Scientist: The target is a zinc finger CGNR domain-containing protein from Paenibacillus, possibly a single domain of it, and the binder is a nanobody.

Target sequence: METLWSDFLNSEWHDWRRSGRSEDRLEKLTWQQWFLNHWQLTAPVPMPVEEVLAMRHFRERLHALAVKLAGGGQMEEADWQMLNEHLVQDPVTRRLSGEPGDIRLQYVPVTEDWRHVRAEIAASFSETLLHGETSRIRLCDNPDCRWFFYDDTRNRTKKYCEDKTCGNLMKVRRFRARKKAGADPSEQ

Starting nanobody: QVQLVESGGGLVQPGGSLRLSCAASGFIFEFYAMNWVRQPPGKGLEWVSAIEMFSDITYYADSVEGRFTIIRDNDKKMVYLQMTSLKTEDTAVYYCARVSDQSGFGPEFVFTPEGQGTQVTVSS

Predicted structure:
């Protein structure tokens, strides 16, 4: 399942084909525009330098929490405080909107900036904690990829961020490793 | 709606060159990774090449690496495949394909063609 928090963590890209290349996509205008458009968020682009630094800091802290939970660890007081630091930065107002006969109560952010974006990311992760299962927070089993995903399979059997890419690559690597270890049963 | 229109195929001798084009419309082109896939005669689709949506990082199937070059032009909403040193094994219908997630592509990714494709025939 695609989630706002996992797309955010995955803004640090590593070449899953082991080339040694990596990119911090947070700095890339196209990624910023895609991310905001995809999640229907609004914030200034290009992202201001101070906001890039703040987003990297939050990504590092959230990454550490996600690694801990994917490894079977549990939430601690400091983790709740970290999420709350970002959640409280996004006050909302309430308003009625719509047309006569179809009026809705809306929660509108006071600001449309990267603080609101960080608050929405923290809220997305909090929803996973409250209404999902932390055991479904997964790190891709391809060690060169390092991406997170939420495993929404019924049997929690997803090992890779994308089976058609990292999954297939890792199957090939295991096959080659068995042949080099001399386990070739007369087949080349 | 979504349209991908491939062109530039033709008959060429082994060792020759062709440049395929793909014109895209009906979606925000810049937000998709673009791929070339091909269908050899009597066979299923096979992945050929990809280009990322956030950067100019490119990927190639082993069989075409060093011979083919994928290029995208976001201003014109175009993807190209520059093919050189063509072999008879490159004979196929070539399709471009888009992927909406950040990295969904590769040799066994299942693509559904959205255009009619363009025929490349490499023959003596």
């Amino acid at each position: 399942m695609e989630t706002l928090w996992s797309d955010f963590l995955n803004s640090e890209w590593h070449d899953w084909r082991r080339s040694g290349r990596s990119e911090d996509r947070l700095e890339k205008l196209t990624w910023q525009q895609w991310f905001l458009n995809h999640w229907q968020l609004t914030a200034p682009v290009p992202m201001p330098v101070e906001e890039v630094l703040a987003m990297r800091h939050f990504r590092e802290r959230l990454h550490a929490l996600a690694v801990k939970l994917a490894g079977g660890g549990q939430m601690e007081e400091a983790d709740w405080q970290m999420l709350n630091e970002h959640l409280v930065q996004d006050p909302v107002t309430r308003r009625l909107s719509g047309e006569p006969g179809d009026i809705r109560l809306q929660y509108v952010p006071v600001t449309e900036d990267w603080r609101h974006v960080r608050a929405e990311i923290a809220a997305s992760f909090s929803e996973t904690l409250l209404h999902g299962e932390t055991s479904r927070i997964r790190l891709c089993d391809n060690p060169d990829c390092r991406w997170f995903f939420y495993d929404d399979t019924r049997n929690r059997t997803k090992k890779y961020c994308e089976d058609k890419t990292c999954g297939n690559l890792m199957k090939v690597r295991r096959f080659r490793a068995r042949k080099k270890a001399g386990a070739d049963p007369s087949e080349q | 709606q979504v349209q991908l229109v491939e062109s530039g195929g033709g008959l060429v001798q082994p060792g020759g060159s062709l440049r395929l084009s793909c014109a895209a419309s009906g979606f925000i082109f810049e937000f998709y990774a673009m791929n070339w896939v091909r269908q050899p005669p009597g066979k299923g689709l096979e992945w050929v090449s990809a280009i990322e949506m956030f950067s100019d990082i490119t990927y190639y199937a082993d069989s075409v690496e060093g011979r083919f070059t994928i290029i995208r032009d976001n201003d014109k909403k175009m993807v190209y495949l520059q093919m050189t040193s063509l072999k008879t094994e490159d004979t196929a219908v070539y399709y471009c394909a888009r992927v909406s997630d950040q990295s969904g592509f590769g040799p066994e990714f299942v693509f559904t063609p959205e255009g009619q494709g363009t025929q490349v025939t490499v023959s003596s």

Numbering runs sequentially along each chain, with no antibody scheme. How does the starting design sit?

Colleague: Every structure and binding outcome here is computed, not measured. The binder's F31 rests on target Q33, W34 and N37, and its F54 on target R25, T30, W31 and W34, all helical residues. Binder E52 forms a salt bridge with target R25, I57 lies against target W13 and R21, and W47 and Y59 meet target R17. In the binder's CDR3 loop, Q102, F105, E108 and F109 contact target W147, W16, N168 and K164 respectively, while D101 sits near the like charge of target E162.

Scientist: Take that as the baseline, to be replaced whenever a candidate beats it. What does the binder mutation S100I do?

Colleague: It gives a predicted loss, so serine stays. S100 only grazes target W34, and with isoleucine the complex has no reliable pose. A branched side chain may fit poorly in the loop, but the contacts don't settle that.

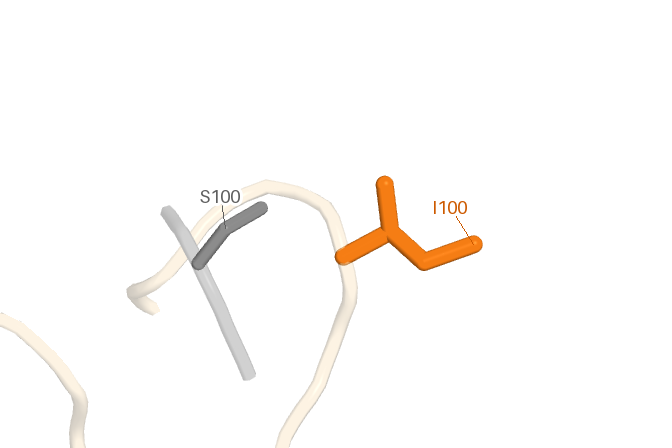
S100I laid onto the baseline pose, with the old side chain gray and the new orange; target residues, blue in close-ups, are too distant to appear. Only one of the repeated predictions is pictured each time, with dashes for its possible hydrogen bonds; some don't hold up in repeat predictions, and the text doesn't count them.

Scientist: What about S103H?

Colleague: That candidate is a better predicted binder and becomes the baseline. Serine skims target W147 and T165, whereas histidine packs against target W16, W147, C161 and T165 and makes a backbone hydrogen bond to W16. The ring probably fills space that serine leaves empty.

Elsewhere, binder Q102 gains a backbone hydrogen bond to target R25, and binder E52 comes near the like charge of target E23. The binder's Y59 and E108 lose their packing on target R17 and N168.

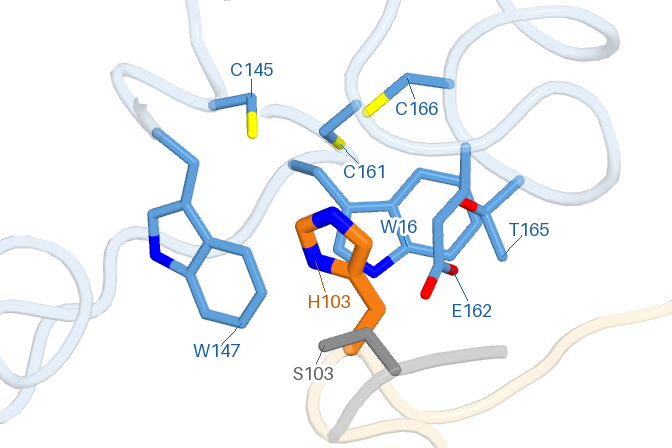
S103H with target W16, C145, W147, C161, E162, T165 and C166.

Scientist: How does T58Q compare?

Colleague: Predicted binding is essentially unchanged, and the baseline keeps threonine. Both residues only brush target R21, so the longer polar side chain appears to find nothing new to hold.

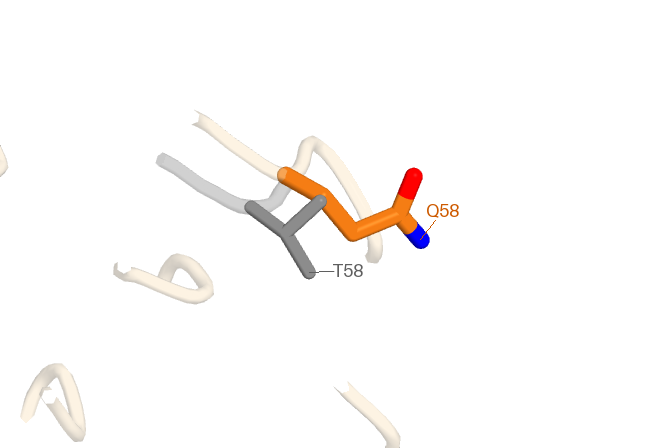
T58Q, with no target residue near enough to be drawn.

Scientist: And S55A?

Colleague: It is expected to be a much weaker binder, so it is set aside. Serine has only a marginal contact with target E23, and the alanine candidate cannot be placed with confidence. The missing hydroxyl may matter to the loop or its polar surroundings, though so faint a contact doesn't explain so large a drop.

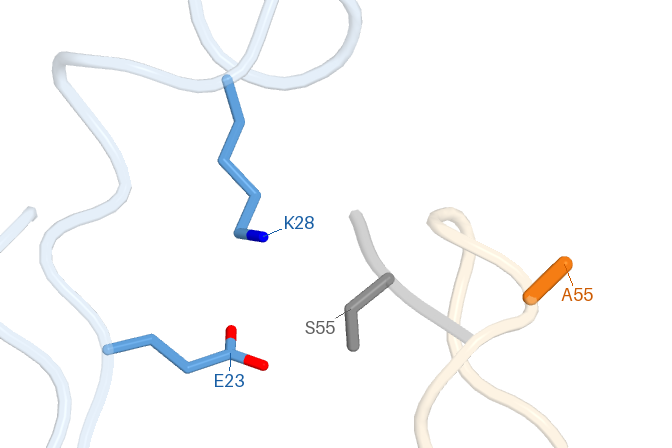
S55A laid onto the baseline pose, with target E23 and K28.

Scientist: What happens next door with F54W?

Colleague: A predicted loss, which leaves F54 in place. Tryptophan touches the same target residues, R25, T30, W31 and W34. However, binder Q102 loses its packing on target W34, and binder H103 loses both its backbone hydrogen bond to target W16 and its contact with target C161. The larger ring may shift the nanobody enough to loosen CDR3.

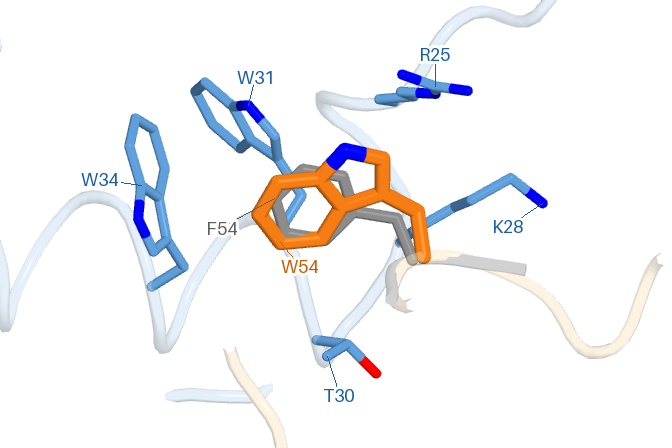
F54W with target R25, K28, T30, W31 and W34.

Scientist: How does F105M fare?

Colleague: It comes out about level in the predictions and isn't carried forward. In this baseline, F105 makes a backbone hydrogen bond to target R17, and methionine keeps it, which suggests the ring isn't essential. Binder E52 also ceases to sit close to target E23, with no evident net benefit.

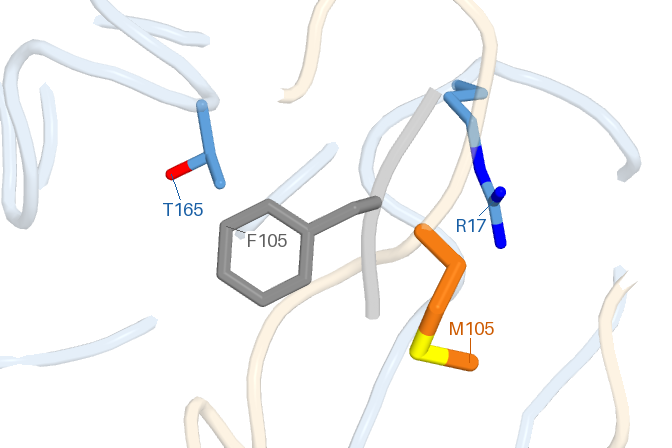
F105M with target R17 and T165.

Scientist: What does H103D do?

Colleague: It makes a far poorer predicted binder, so histidine remains. H103 lies among target W16, W147, C161 and T165, while aspartate yields no trustworthy pose to compare. A short, charged side chain would plausibly be costly to bury between tryptophans, especially with the acidic target E162 nearby.

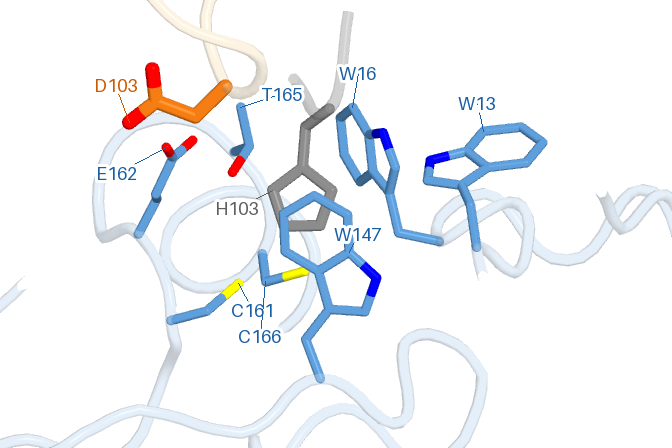
H103D laid onto the baseline pose, with target residues including W16, W147, C161, E162 and T165.

Scientist: And the mutation I57F?

Colleague: This brings a predicted gain and joins S103H in the baseline. Just before the change, I57 packs only against target R21, while phenylalanine reaches target W13 as well. A broad, flat ring probably suits a surface formed by an indole and the long arm of an arginine.

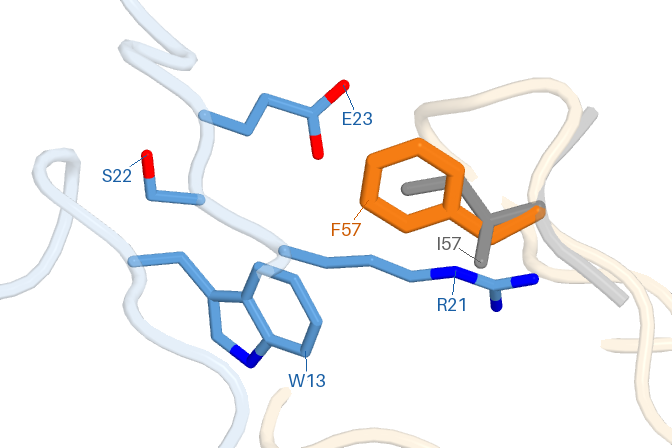
I57F with target W13, R21, S22 and E23.

Scientist: What is the result for M53P?

Colleague: A large predicted loss, and methionine is kept. Either residue makes only glancing contact with target T30, but with proline, binder Q102 no longer rests on target W147. Proline restricts the backbone and removes its amide hydrogen, so it may distort the loop carrying F54. The local contacts alone don't account for the result.

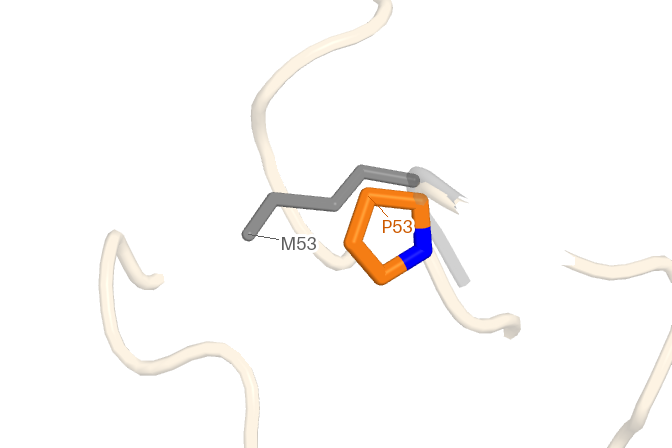
M53P, with no target residue within drawing distance.

Scientist: How about I28Y?

Colleague: That candidate is expected to be a weaker binder and is dropped. Isoleucine lightly touches target N37, and tyrosine finds no consistent partner on the target. With so little contact at stake, the cause is unclear.

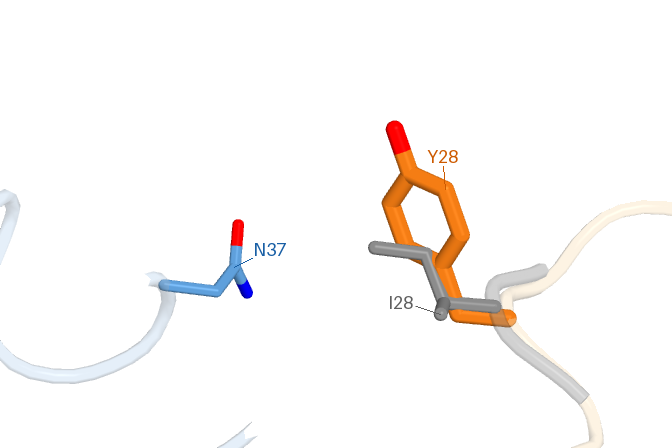
I28Y with target N37.

Scientist: What comes of E52I?

Colleague: A large predicted gain, so the baseline now carries E52I+I57F+S103H. Glutamate's salt bridge to target R25 gives way to isoleucine packing against target W13, and binder M53 picks up a backbone hydrogen bond to R25. A likely reading is that covering the tryptophan with a nonpolar side chain is worth more than the charge pair, which must shed water to form. The arginine still has a polar partner.

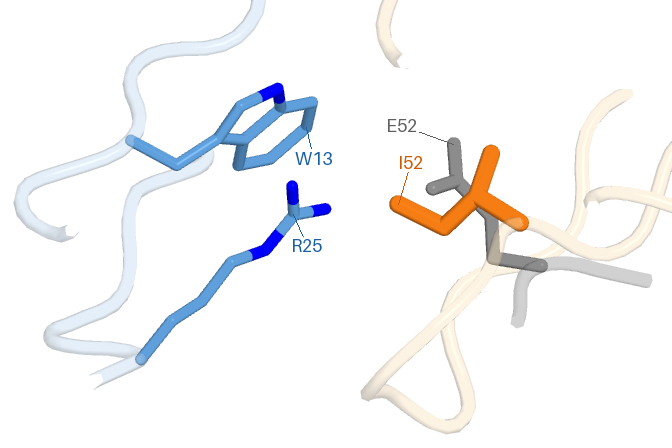
E52I with target W13 and R25.

Scientist: Against that baseline, where does H103L stand?

Colleague: It is a poorer predicted binder, and H103 stays. Histidine here contacts target W16, C145, W147 and T165. Leucine covers a similar patch, trading target C145 for C161, while binder M53 loses its backbone hydrogen bond to target R25. Hydrophobic bulk alone seems insufficient, and histidine's flat shape or polarity may fit better.

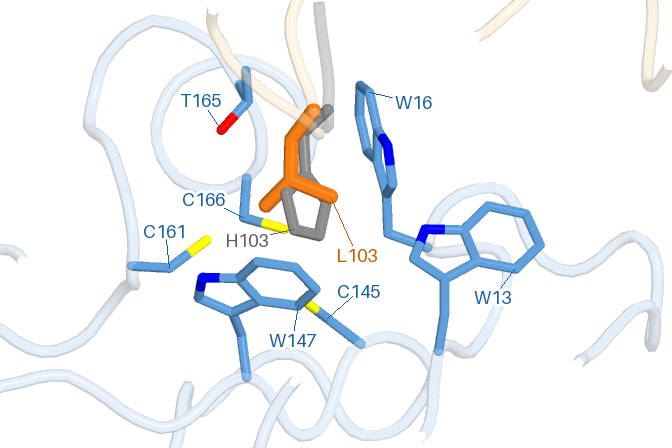
H103L with target residues including W16, C145, W147, C161 and T165.

Scientist: What about I52D?

Colleague: The outcome is a predicted loss, so isoleucine is retained. Aspartate forms a salt bridge with target R25, but gives up the packing on target W13 and sits near the negative target E23. The backbone hydrogen bonds from binder M53 to target R25 and binder T58 to target R21 disappear, as does the hydrogen bond from binder S55 to target E23. Both acids trail isoleucine, which supports a nonpolar preference here.

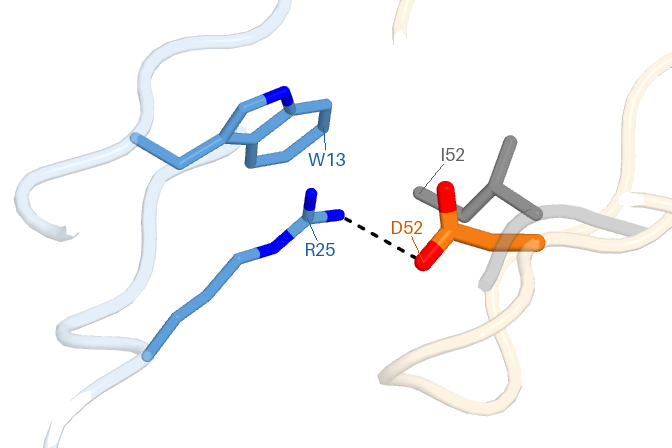
I52D with target W13 and R25.

Scientist: And S55T?

Colleague: There is no appreciable predicted change, and the baseline keeps serine. S55 now donates or shares a hydrogen bond with target E23, whereas threonine simply packs against it, and binder M53 loses its backbone bond to target R25. Alongside the alanine result, this hints that a small hydroxyl-bearing residue suits the position, although that particular hydrogen bond seems dispensable.

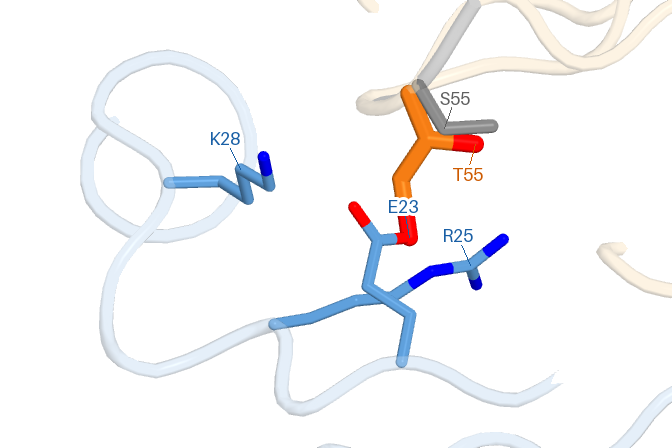
S55T with target E23, R25 and K28.

Scientist: What does F31S do?

Colleague: It is expected to be a much weaker binder and isn't adopted. Phenylalanine spans target Q33, W34 and N37, while serine reaches only W34. It is probably too small to cover this face of the helix.

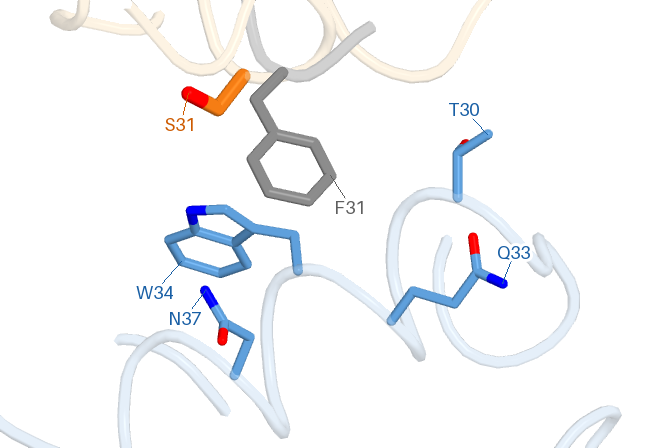
F31S with target T30, Q33, W34 and N37.

Scientist: How does F31H compare with the baseline?

Colleague: It shows a predicted loss, though a milder one than serine, and F31 stays. Histidine also holds only target W34, letting go of Q33 and N37. In addition, binder S55 loses its hydrogen bond to target E23, and binder H103 its contact with target C145. A smaller, more polar ring apparently can't replace phenylalanine.

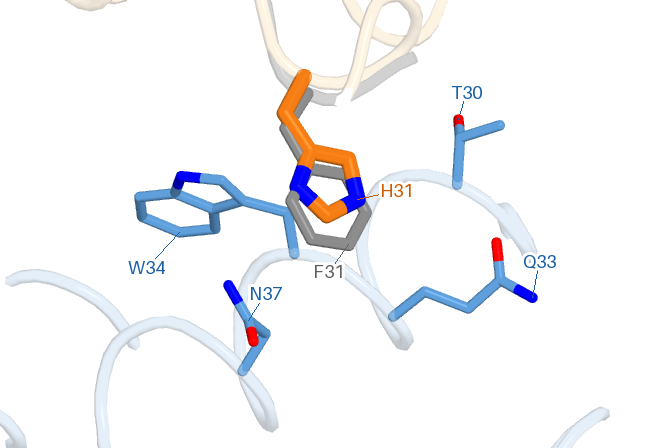
F31H with target T30, Q33, W34 and N37.

Scientist: And H103S?

Colleague: Returning to serine makes a poorer predicted binder, so histidine is kept. Packing against target W16, C145, W147 and T165 shrinks to a faint touch on T165. Binder F105 gains a backbone hydrogen bond to target R17, but binder M53 and Q102 both lose their hydrogen bonds to target R25. Filling this site seems to matter with I52 and F57 present too.

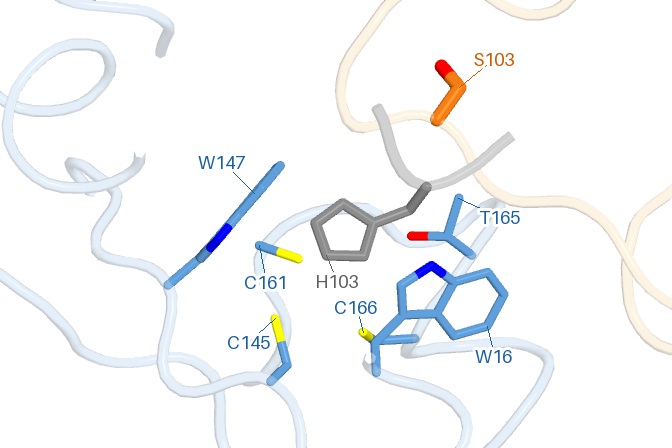
H103S with target W16, C145, W147, C161, T165 and C166.

Scientist: Which candidate ranks highest overall?

Colleague: E52I+I57F+S103H, which is expected to be a much stronger binder than the start and has a confidently predicted interface.

Its sequence: QVQLVESGGGLVQPGGSLRLSCAASGFIFEFYAMNWVRQPPGKGLEWVSAIIMFSDFTYYADSVEGRFTIIRDNDKKMVYLQMTSLKTEDTAVYYCARVSDQHGFGPEFVFTPEGQGTQVTVSS

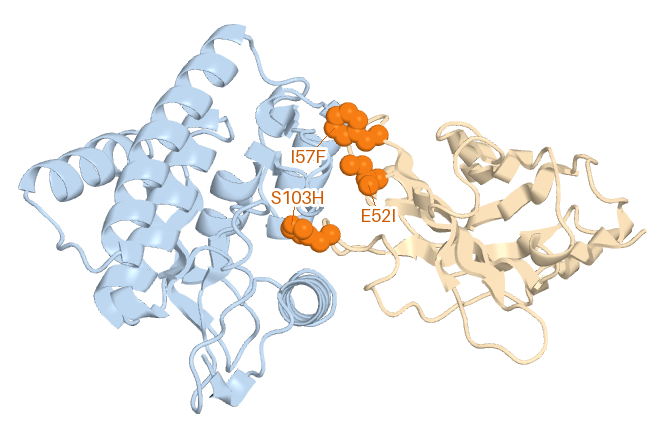
The whole complex, with the target pale blue, the binder pale orange and the side chains of E52I+I57F+S103H as orange spheres.

Scientist: So what does this target want from a binder?

Colleague: The predictions favor well-fitted packing around its tryptophans. Binder positions 31 and 54 do best as phenylalanine, covering the helical surface around target W34. A nonpolar isoleucine at 52 and an aromatic ring at 57 cover target W13, and histidine at 103 fits against target W16 and W147. Polar contacts surround these patches: binder M53 and Q102 bond to target R25, S55 to target E23, T58 to target R21 and Y59 to target D15, while E108 forms a salt bridge with target R17.

Within the binder, threonine at 55, glutamine at 58 and methionine at 105 are tolerated without benefit. The predictions disfavor acids at 52, even with a salt bridge on offer, and aspartate, leucine or serine at 103. They also argue against smaller polar residues at 31 and tryptophan at 54. Light contact doesn't make a position free to change, since I28Y, M53P, S55A and S100I all bring predicted losses.